Biochemist: The target is Drosophila melanogaster PDZ domain-containing protein 8 (Pdzd8), represented by this sequence: HQESLRRASALVSLNFVMQFLFHEFKNSNRVRKWFYRKLSIELDELISKTTTGKLLDKLTIKELELGDQFPDVKSLSVHNVELDKDEQRIENLDLLLDINYVGNFTTSIDADMVLGKKGSITLRVKQLSGMARLQFTRKPYTHWSISFLGDPELILDIESKYQGRQMQSNITNLISNQIRKAVRRKHTLPNYKLRYKP

The starting antibody Fv, numbered sequentially along each chain, is: VH: QVQLVQSGAEVKKPGASVKVSCKASGGTFSNYAIHWVRQAPGQGLEWIGYIIPFFGIANYNQKFKNRVTMTRDTSTSTAYMELSRLRSEDTAVYYCARGSYSYSGYEYFDYWGQGTTLTVSS VL: DIQMTQSPSSLSASVGDRVTITCKASQSVSYSGDSYMNWYQQKPGKAPKLLIYAASSLQSGVPSRFSGSGSGTDFTLTISPVQAEDFATYYCQQSYDDPYTFGAGTKLELK

Computed backbone of the complex, before any changes:
């Protein structure tokens, strides 16, 4: 009973600190540029590697809002720790986190399509939950990475327009399902490279 | 009142190609995926792929990817499936079906064409 | 590919009987509480007809004597009571992942 209360208190403190840092830095130009760059890479991959890309001339991120909450950590455990030969610093750190996100991350993307047609999609993440693996390693170079161990719970609110008019719900539902399938097929999030200084 | 009407029966020799049409009426053509499913004599159902007429995007079962092409003509509300390099094993009834998506992302085939019989024989 | 195993392959029933058809997927076809399982009816010489979507949702125009249940890998279609027009072949189908796959079918015959 006392041990579980101490663990609960530590998690409350962690979540408080992370929410505080999130709100202090979410409007930072450096943080927003980092997310913009990561999303741009994913969009470029979509254009270059899919049949859908044949119909698209250009994708433009119109809006990127980080939302109102940082993911809540429901549990945290250390899966593995490796030290270097001299036992002076961490070579690998492997953490398991049970996370729940309801912060309404929002992005709007404009598509210039073939034949001068215009489309747009607004994506809002209503929920992202699951067991995540957060890894620090120095090999082959120093970085952090994060991925989900299984298919995360993902609830999206999607609005789509074509030529300025809202698309019918069946088309919007189809787009949502394709996004969910893409996430399931990767089953892990891309590795994130963390820089120590901007 | 949604109706899918397919082209008539085809008899082909091995190595030839076939193009089956599926004309939609009584609803919005562009907003629903058109799936193709086949059924060999005495056998079950096999999914071939789909096209999304609104975008003109097709996605194929890898089994058929090198031999199948799906297209559409939005002005006539017609989807097409072309299967090349035919073999006797391709003898089957080919159906088109409309894919509907619920708000929660469930996909189901709520309307089906009458089927097109393809016979591949030397 | 997700394999769909239906059982039985055939069964005989009389009008008024309760019948149960099962479908087992080789891996879960459920995600976030949603089950991507559909049931179709096919009579000889005719196209399949949708009965159940999302494991348990009854398609418009389908009689309430048809019901579906299950989650994860195990799903059931129940017909109670069986009517004369229900003698047909029944297929389960997953729409969870590409390629979409169907069970081999269950033929319901008049005893």
């Amino acid at each position: 009973h006392q041990e579980s209360l101490r663990r609960a208190s530590a998690l409350v403190s962690l979540n408080f600190v992370m929410q505080f840092l999130f709100h202090e830095f979410k409007n930072s130009n450096r943080v927003r540029k980092w997310f913009y760059r990561k999303l741009s890479i994913e969009l470029d991959e979509l254009i270059s590697k899919t049949t859908t890309g044949k119909l698209l001339d250009k994708l433009t991120i119109k809006e990127l809002e980080l939302g109102d909450q940082f993911p809540d950590v429901k549990s945290l455990s250390v899966h593995n720790v490796e030290l270097d030969k001299d036992e002076q610093r961490i070579e690998n750190l492997d953490l398991l986190l049970d996370i729940n996100y309801v912060g309404n991350f929002t992005t709007s993307i404009d598509a210039d399509m073939v034949l001068g047609k215009k489309g747009s999609i607004t994506l809002r993440v209503k929920q992202l939950s699951g067991m995540a693996r957060l890894q620090f390693t120095r090999k082959p170079y120093t970085h952090w990475s994060i991925s989900f161990l299984g298919d995360p719970e993902l609830i999206l609110d999607i609005e789509s327009k074509y030529q300025g008019r809202q698309m019918q719900s069946n088309i919007t539902n189809l787009i949502s399902n394709q996004i969910r399938k893409a996430v399931r097929r990767k089953h892990t999030l891309p590795n994130y490279k963390l820089r120590y200084k901007p | 009142q949604v109706q899918l009407v397919q082209s008539g029966a085809e008899v082909k020799k091995p190595g030839a190609s076939v193009k089956v049409s599926c004309k939609a009426s009584g609803g919005t053509f562009s907003n629903y995926a058109i799936h193709w499913v086949r059924q060999a004599p005495g056998q079950g159902l096999e999914w071939i792929g789909y096209i999304i007429p609104f975008f003109g995007i097709a996605n194929y079962n890898q089994k058929f990817k090198n031999r199948v092409t799906m297209t559409r003509d939005t002005s006539t509300s017609t989807a097409y499936m072309e299967l090349s390099r035919l073999r006797s094993e391709d003898t089957a009834v080919y159906y088109c079906a409309r894919g509907s998506y619920s708000y929660s992302g469930y996909e189901y085939f709520d309307y089906w064409g009458q089927g097109t019989t393809l016979t591949v024989s030397s | 590919d997700i394999q769909m195993t239906q059982s039985p392959s055939s069964l005989s029933a009389s009008v008024g009987d309760r019948v149960t058809i099962t479908c087992k997927a080789s891996q879960s076809v459920s995600y976030s509480g949603d089950s991507y399982m559909n049931w179709y009816q096919q009579k000889p010489g005719k196209a399949p007809k949708l009965l159940i979507y999302a494991a348990s949702s009854l398609q418009s125009g389908v009689p309430s004597r048809f019901s579906g249940s299950g989650s994860g890998t195990d799903f059931t279609l129940t017909i109670s009571p069986v009517q004369a027009e229900d003698f047909a072949t029944y297929y389960c189908q997953q729409s969870y992942d590409d390629p979409y796959t169907f069970g081999a079918g269950t033929k319901l015959e008049l005893k």

Structural biologist: The structures, and every verdict on whether binding rises, falls or holds, are computed rather than measured.

Biochemist: What happens with serine in place of heavy Asn31 and threonine in place of heavy Ser102?

Structural biologist: The starting design, our template, has no reliable placement on the target, so its contacts are unknown. The mutant is expected to bind just as poorly, and cannot be placed either.

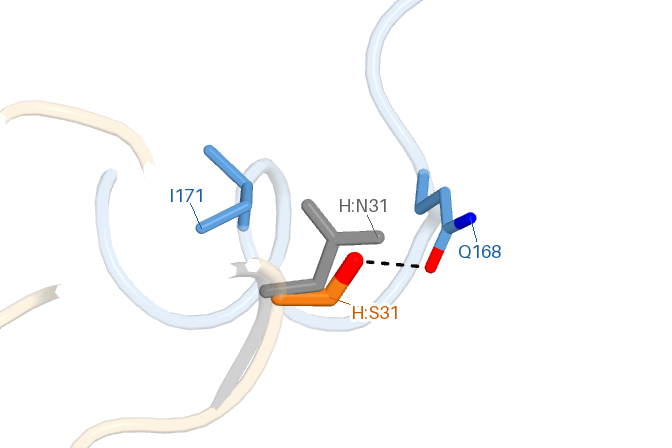
Serine (orange) in place of heavy Asn31 (gray), with target Gln168 and Ile171 (blue). The close-ups each come from a single predicted structure, whose polar contacts are dashed; some don't hold up in repeat predictions, and the text doesn't count them.

Biochemist: And tryptophan in place of heavy Phe55?

Structural biologist: Phe55 has no partners we can assign. The modelled interaction stays equally poor, and the docking remains uncertain.

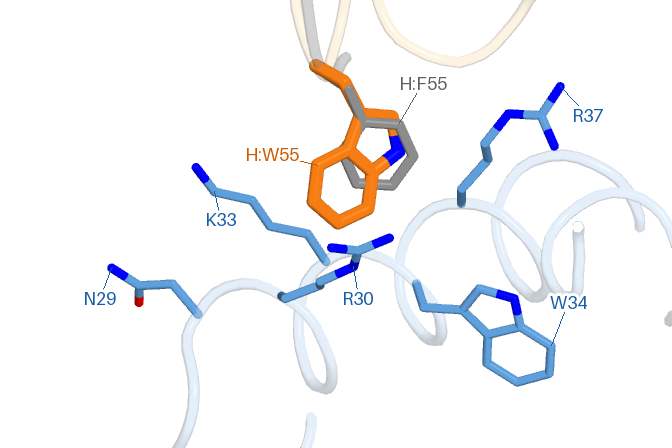
Tryptophan in place of heavy Phe55, with the old binder overlaid on the new pose beside target Lys33, Trp34 and Arg37.

Biochemist: What about phenylalanine in place of heavy Ile57?

Structural biologist: Its contacts are likewise unknown. Predicted binding is no better, and no trustworthy arrangement emerges, so the template stands.

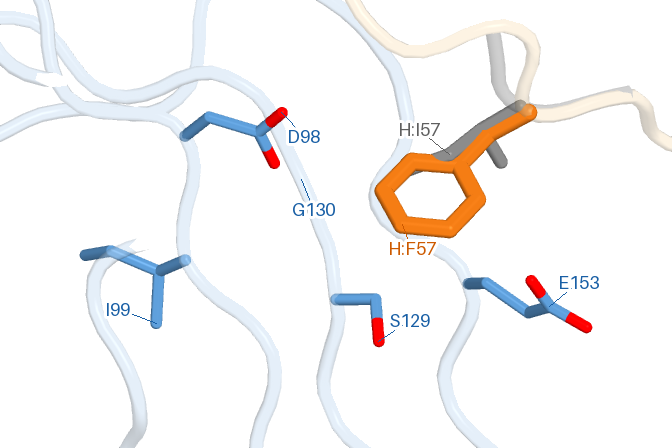
Phenylalanine in place of heavy Ile57, with the old binder overlaid on the new pose beside target Asp98, Ile99 and Glu153.

Biochemist: Suppose the heavy chain takes leucine in place of Phe54, tryptophan in place of Phe55 and serine in place of Tyr103.

Structural biologist: None of the old residues has dependable contacts. This mutant is expected to be a far stronger binder and becomes the template. It now has a defined pose: heavy Leu54 rests against target Ile171, heavy Trp55 covers target Tyr162, Met167 and Ile171, and heavy Ser103 grazes target Asn173. Burying that hydrophobic patch probably helps, but tryptophan alone is insufficient, so the credit belongs to the combination.

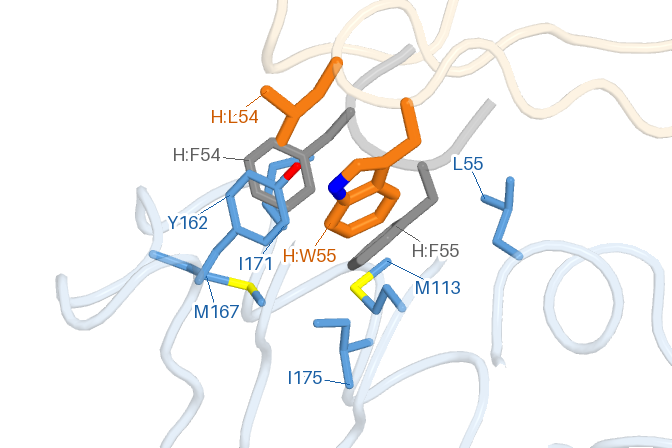
Leucine and tryptophan in place of heavy Phe54 and Phe55, with target Tyr162, Met167 and Ile171.

Biochemist: What does threonine in place of heavy Ser102 do on its own?

Structural biologist: The serine makes a backbone hydrogen bond to target Asn173. The modelled interaction gets slightly stronger, and threonine joins the template. That bond persists, while heavy Trp55 also reaches target Leu55. The branched side chain may steady the CDR-H3 loop, which perhaps matters only once there is a pose to support.

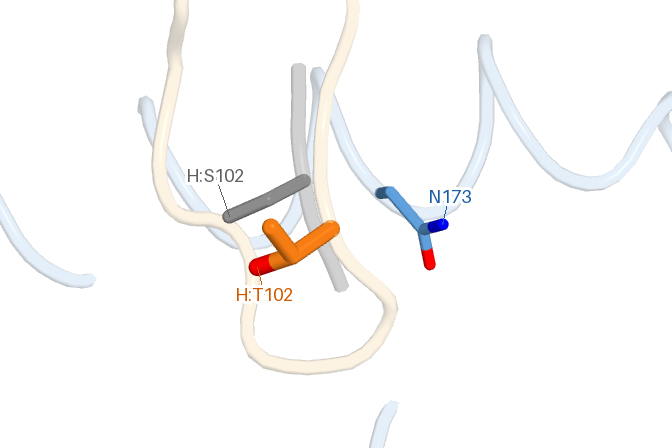
Threonine in place of heavy Ser102, with target Asn173.

Biochemist: And serine in place of heavy Tyr101?

Structural biologist: The tyrosine lies against target Asn173, Leu174 and Asn177, its backbone hydrogen bonding to Asn170. The mutant is expected to be a weaker binder, so tyrosine stays. Serine makes backbone bonds to both Asn170 and Asn173 but loses Asn177. The pose shifts, and heavy Trp55 leaves target Leu55 and Ile171. The ring probably braces the antibody against this helix in a way a small side chain cannot.

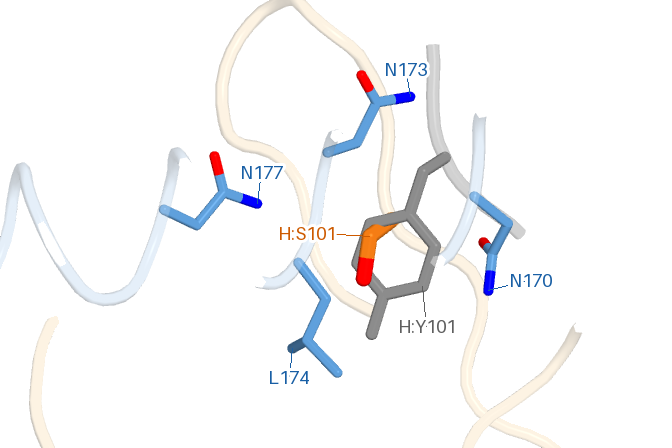
Serine in place of heavy Tyr101, with target Asn170, Asn173, Leu174 and Asn177.

Biochemist: How about threonine in place of heavy Ser30, valine in place of heavy Ala33 and arginine in place of heavy Tyr50?

Structural biologist: Ser30 has no consistent partner, Ala33 brushes target Leu174, and Tyr50 hydrogen bonds to target Gln178. Predicted binding is about the same, and the template is unchanged. Thr30 skims target Ile171 and Val33 presses on Leu174, but Arg50 sits near the similarly charged target Lys181. Repulsion may offset the closer packing, though light chain contacts also rearrange.

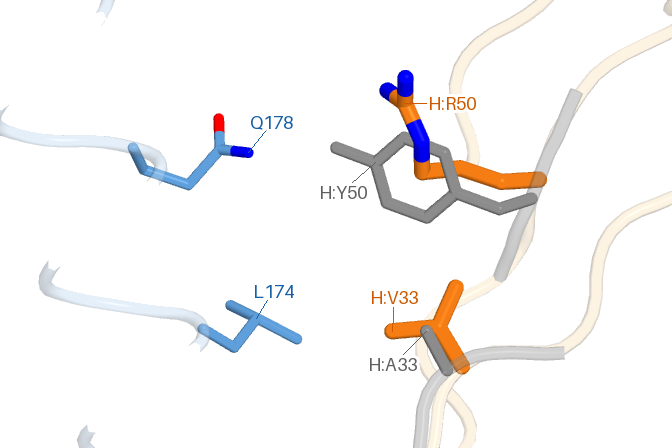
Arginine and valine in place of heavy Tyr50 and Ala33, with target Leu174 and Gln178.

Biochemist: Take serine in place of heavy Asn31, valine in place of heavy Tyr111 and phenylalanine in place of light Tyr31.

Structural biologist: Asn31 touches target Gln168, Asn170 and Ile171, Tyr111 has no lasting contact, and light Tyr31 meets target Asp151, Pro152 and Arg184. The modelled interaction hardly changes, so none is kept. Serine retains the same partners and valine stays disengaged. Phenylalanine extends to target Leu154, Arg180 and Val183, but heavy Trp55 loses target Leu55 and light Tyr36 loses its bond to Arg180, possibly cancelling any gain.

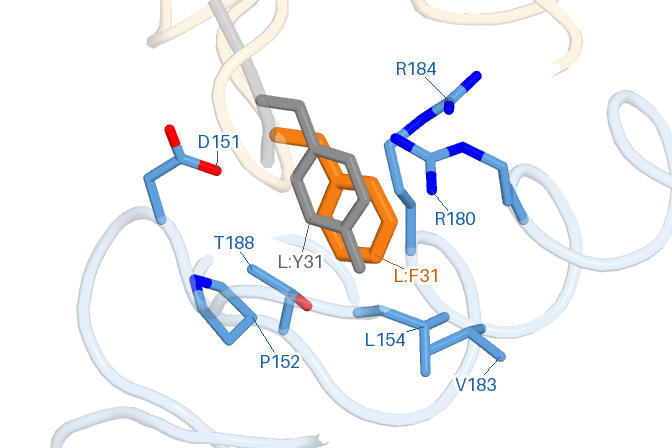
Phenylalanine in place of light Tyr31, with target Asp151, Pro152, Leu154 and Arg184.

Biochemist: What of methionine in place of heavy Leu54, with phenylalanine in place of both heavy Trp55 and Ile57?

Structural biologist: Together, the old residues cover target Thr52, Leu55, Tyr162, Met167 and Ile171. A slightly weaker binder is expected, and the template holds. The replacements cover much the same patch, adding target Thr51 and Met113, but hydrogen bonds from heavy Gly105 to target Asn177 and light Tyr36 to target Arg180 disappear. Repacking this loop may disturb distant contacts, though no single substitution can be blamed.

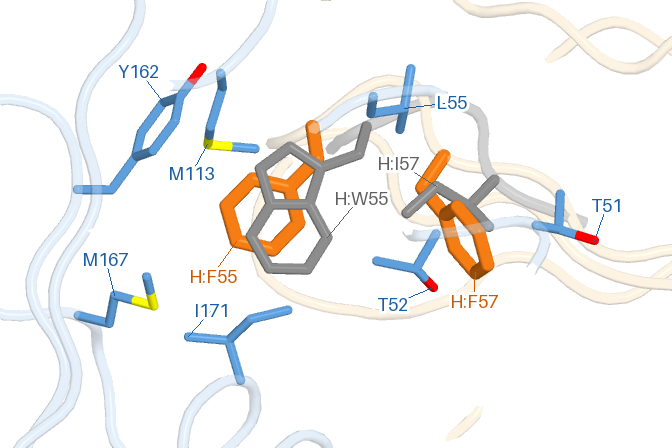
Phenylalanine in place of heavy Trp55 and Ile57, with target Thr52, Leu55, Tyr162 and Met167.

Biochemist: And proline in place of heavy Ala58, tryptophan in place of light Tyr31 and asparagine in place of light Ser95?

Structural biologist: Ala58 grazes target Thr51, Tyr31 rests on target Asp151, Pro152 and Arg184, and Ser95 has no regular partner. The modelled interaction gets stronger, and all three enter the template. Light Trp31 spreads across target Pro152, Leu154, Arg180, Val183, Arg184 and Thr188, hydrogen bonding to that threonine. Pro58 makes no lasting contact, and Asn95 only brushes Arg184. The indole, a broad ring with a hydrogen bond donor, plausibly contributes, but its effect is not isolated.

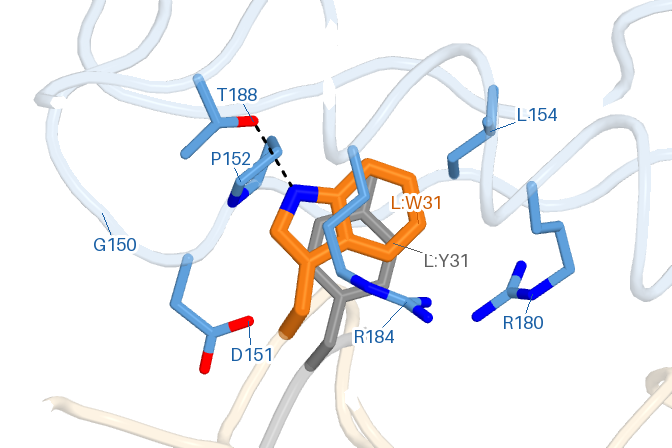
Tryptophan in place of light Tyr31, with target Pro152, Leu154, Arg180, Arg184 and Thr188.

Biochemist: How does valine in place of heavy Ile57 fare?

Structural biologist: The isoleucine leans on target Leu55. Expected binding is much the same, so isoleucine remains. Valine touches target Leu55 and Thr52, suggesting that a smaller hydrophobic residue suffices.

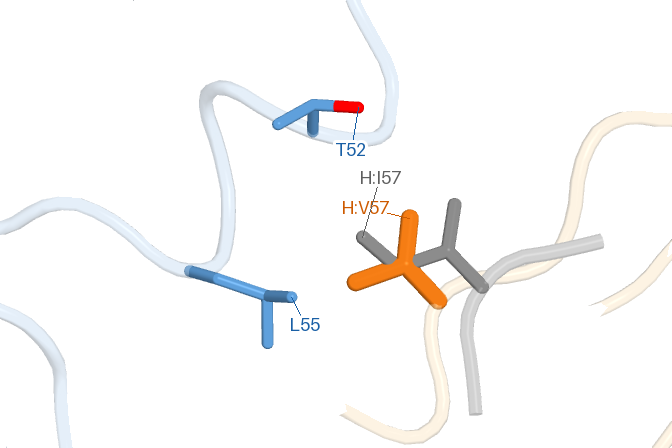
Valine in place of heavy Ile57, with target Thr52 and Leu55.

Biochemist: What about isoleucine in place of heavy Leu54 and aspartate in place of heavy Thr102?

Structural biologist: Leu54 contacts target Ile171, and the Thr102 backbone bonds to target Asn173. The modelled interaction gets weaker, and neither is adopted. Aspartate preserves the bond, but Ile54 scarcely reaches Ile171, and heavy Trp55 trades target Met167 and Ile171 for Leu174. Poorer hydrophobic packing may be responsible, although the new charge could also cost something.

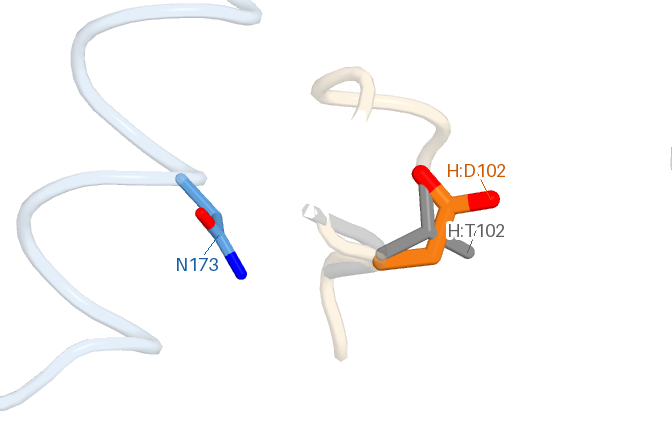
Aspartate in place of heavy Thr102, with target Asn173.

Biochemist: Consider serine in place of heavy Asn31, phenylalanine in place of heavy Ile57 and arginine in place of light Ser30.

Structural biologist: Asn31 meets target Gln168, Asn170 and Ile171, Ile57 meets target Leu55, and Ser30 skims target Asp151. The modelled interaction stays roughly level, leaving the template intact. Arg30 forms a salt bridge with Asp151, Ser31 loses Gln168, and Phe57 moves onto target Thr50 and Leu56. Heavy Leu54 and Trp55 both leave Ile171, perhaps offsetting the bridge.

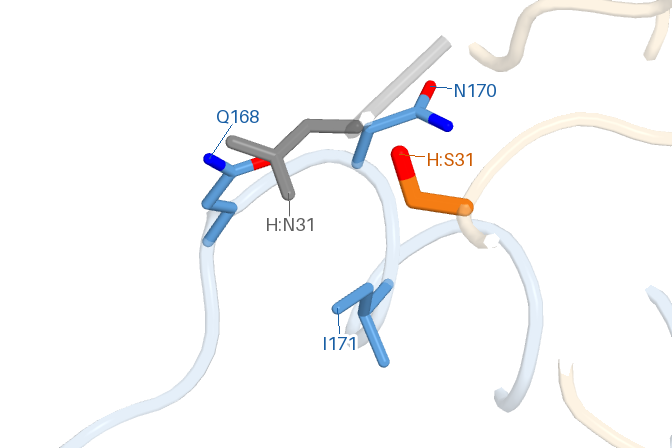
Serine in place of heavy Asn31, with target Gln168, Asn170 and Ile171.

Biochemist: And arginine in place of light Ser30 with serine in place of light Asn95?

Structural biologist: The old residues lightly touch target Asp151 and Arg184, respectively. This is expected to be a comparable binder, so neither substitution is kept. The salt bridge to Asp151 appears again, while Ser95 has no stable partner. Light Trp31 loses its packing against target Leu154 and Arg180 and its bond to Thr188, so the bridge may come at its neighbour's expense.

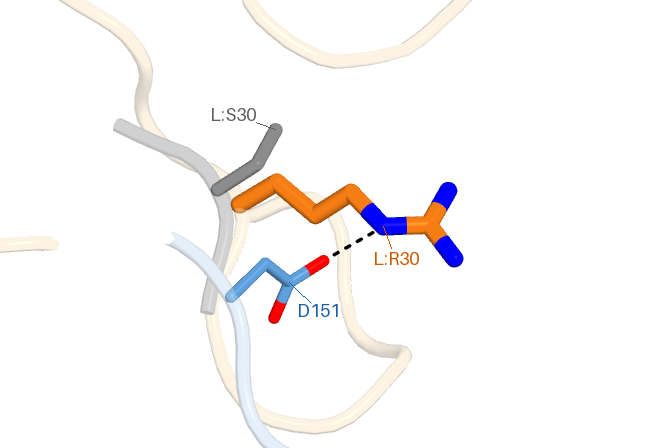
Arginine in place of light Ser30, with target Asp151.

Biochemist: Which design comes out best overall?

Structural biologist: The template carrying heavy Leu54, Trp55, Pro58, Thr102 and Ser103 with light Trp31 and Asn95. It is expected to be a far stronger binder than the start, with moderate confidence in its interface: VH: QVQLVQSGAEVKKPGASVKVSCKASGGTFSNYAIHWVRQAPGQGLEWIGYIIPLWGIPNYNQKFKNRVTMTRDTSTSTAYMELSRLRSEDTAVYYCARGSYTSSGYEYFDYWGQGTTLTVSS VL: DIQMTQSPSSLSASVGDRVTITCKASQSVSWSGDSYMNWYQQKPGKAPKLLIYAASSLQSGVPSRFSGSGSGTDFTLTISPVQAEDFATYYCQQNYDDPYTFGAGTKLELK

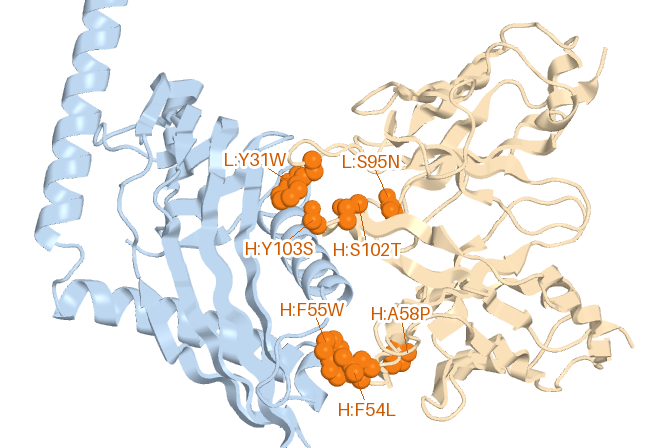
The final complex, with the target pale blue, the binder pale orange and the substituted side chains as orange spheres.

Biochemist: So what does this target want from a binder?

Structural biologist: The predictions favor hydrophobic cover for target Leu55, Met167 and Ile171, supplied by heavy Leu54, Trp55 and either isoleucine or valine at 57. That leucine and tryptophan arrive together with a small serine at heavy 103. Along the target helix from Asn170 to Asn177, they favor the ring of heavy Tyr101, backbone hydrogen bonds from its loop and, slightly, threonine at heavy 102.

On the light chain, the favored design lays a large aromatic residue at 31 between target Pro152 and Thr188, while light Asp34, Asp97 and Asp98 pair with the basic patch of target Arg180, Lys181 and Arg185.

The predictions argue against shrinking heavy Tyr101 to serine, combining heavy Ile54 with Asp102 and, mildly, combining heavy Met54 with Phe55 and Phe57. An added salt bridge to target Asp151 brings no predicted gain in mutants that also lose tryptophan packing.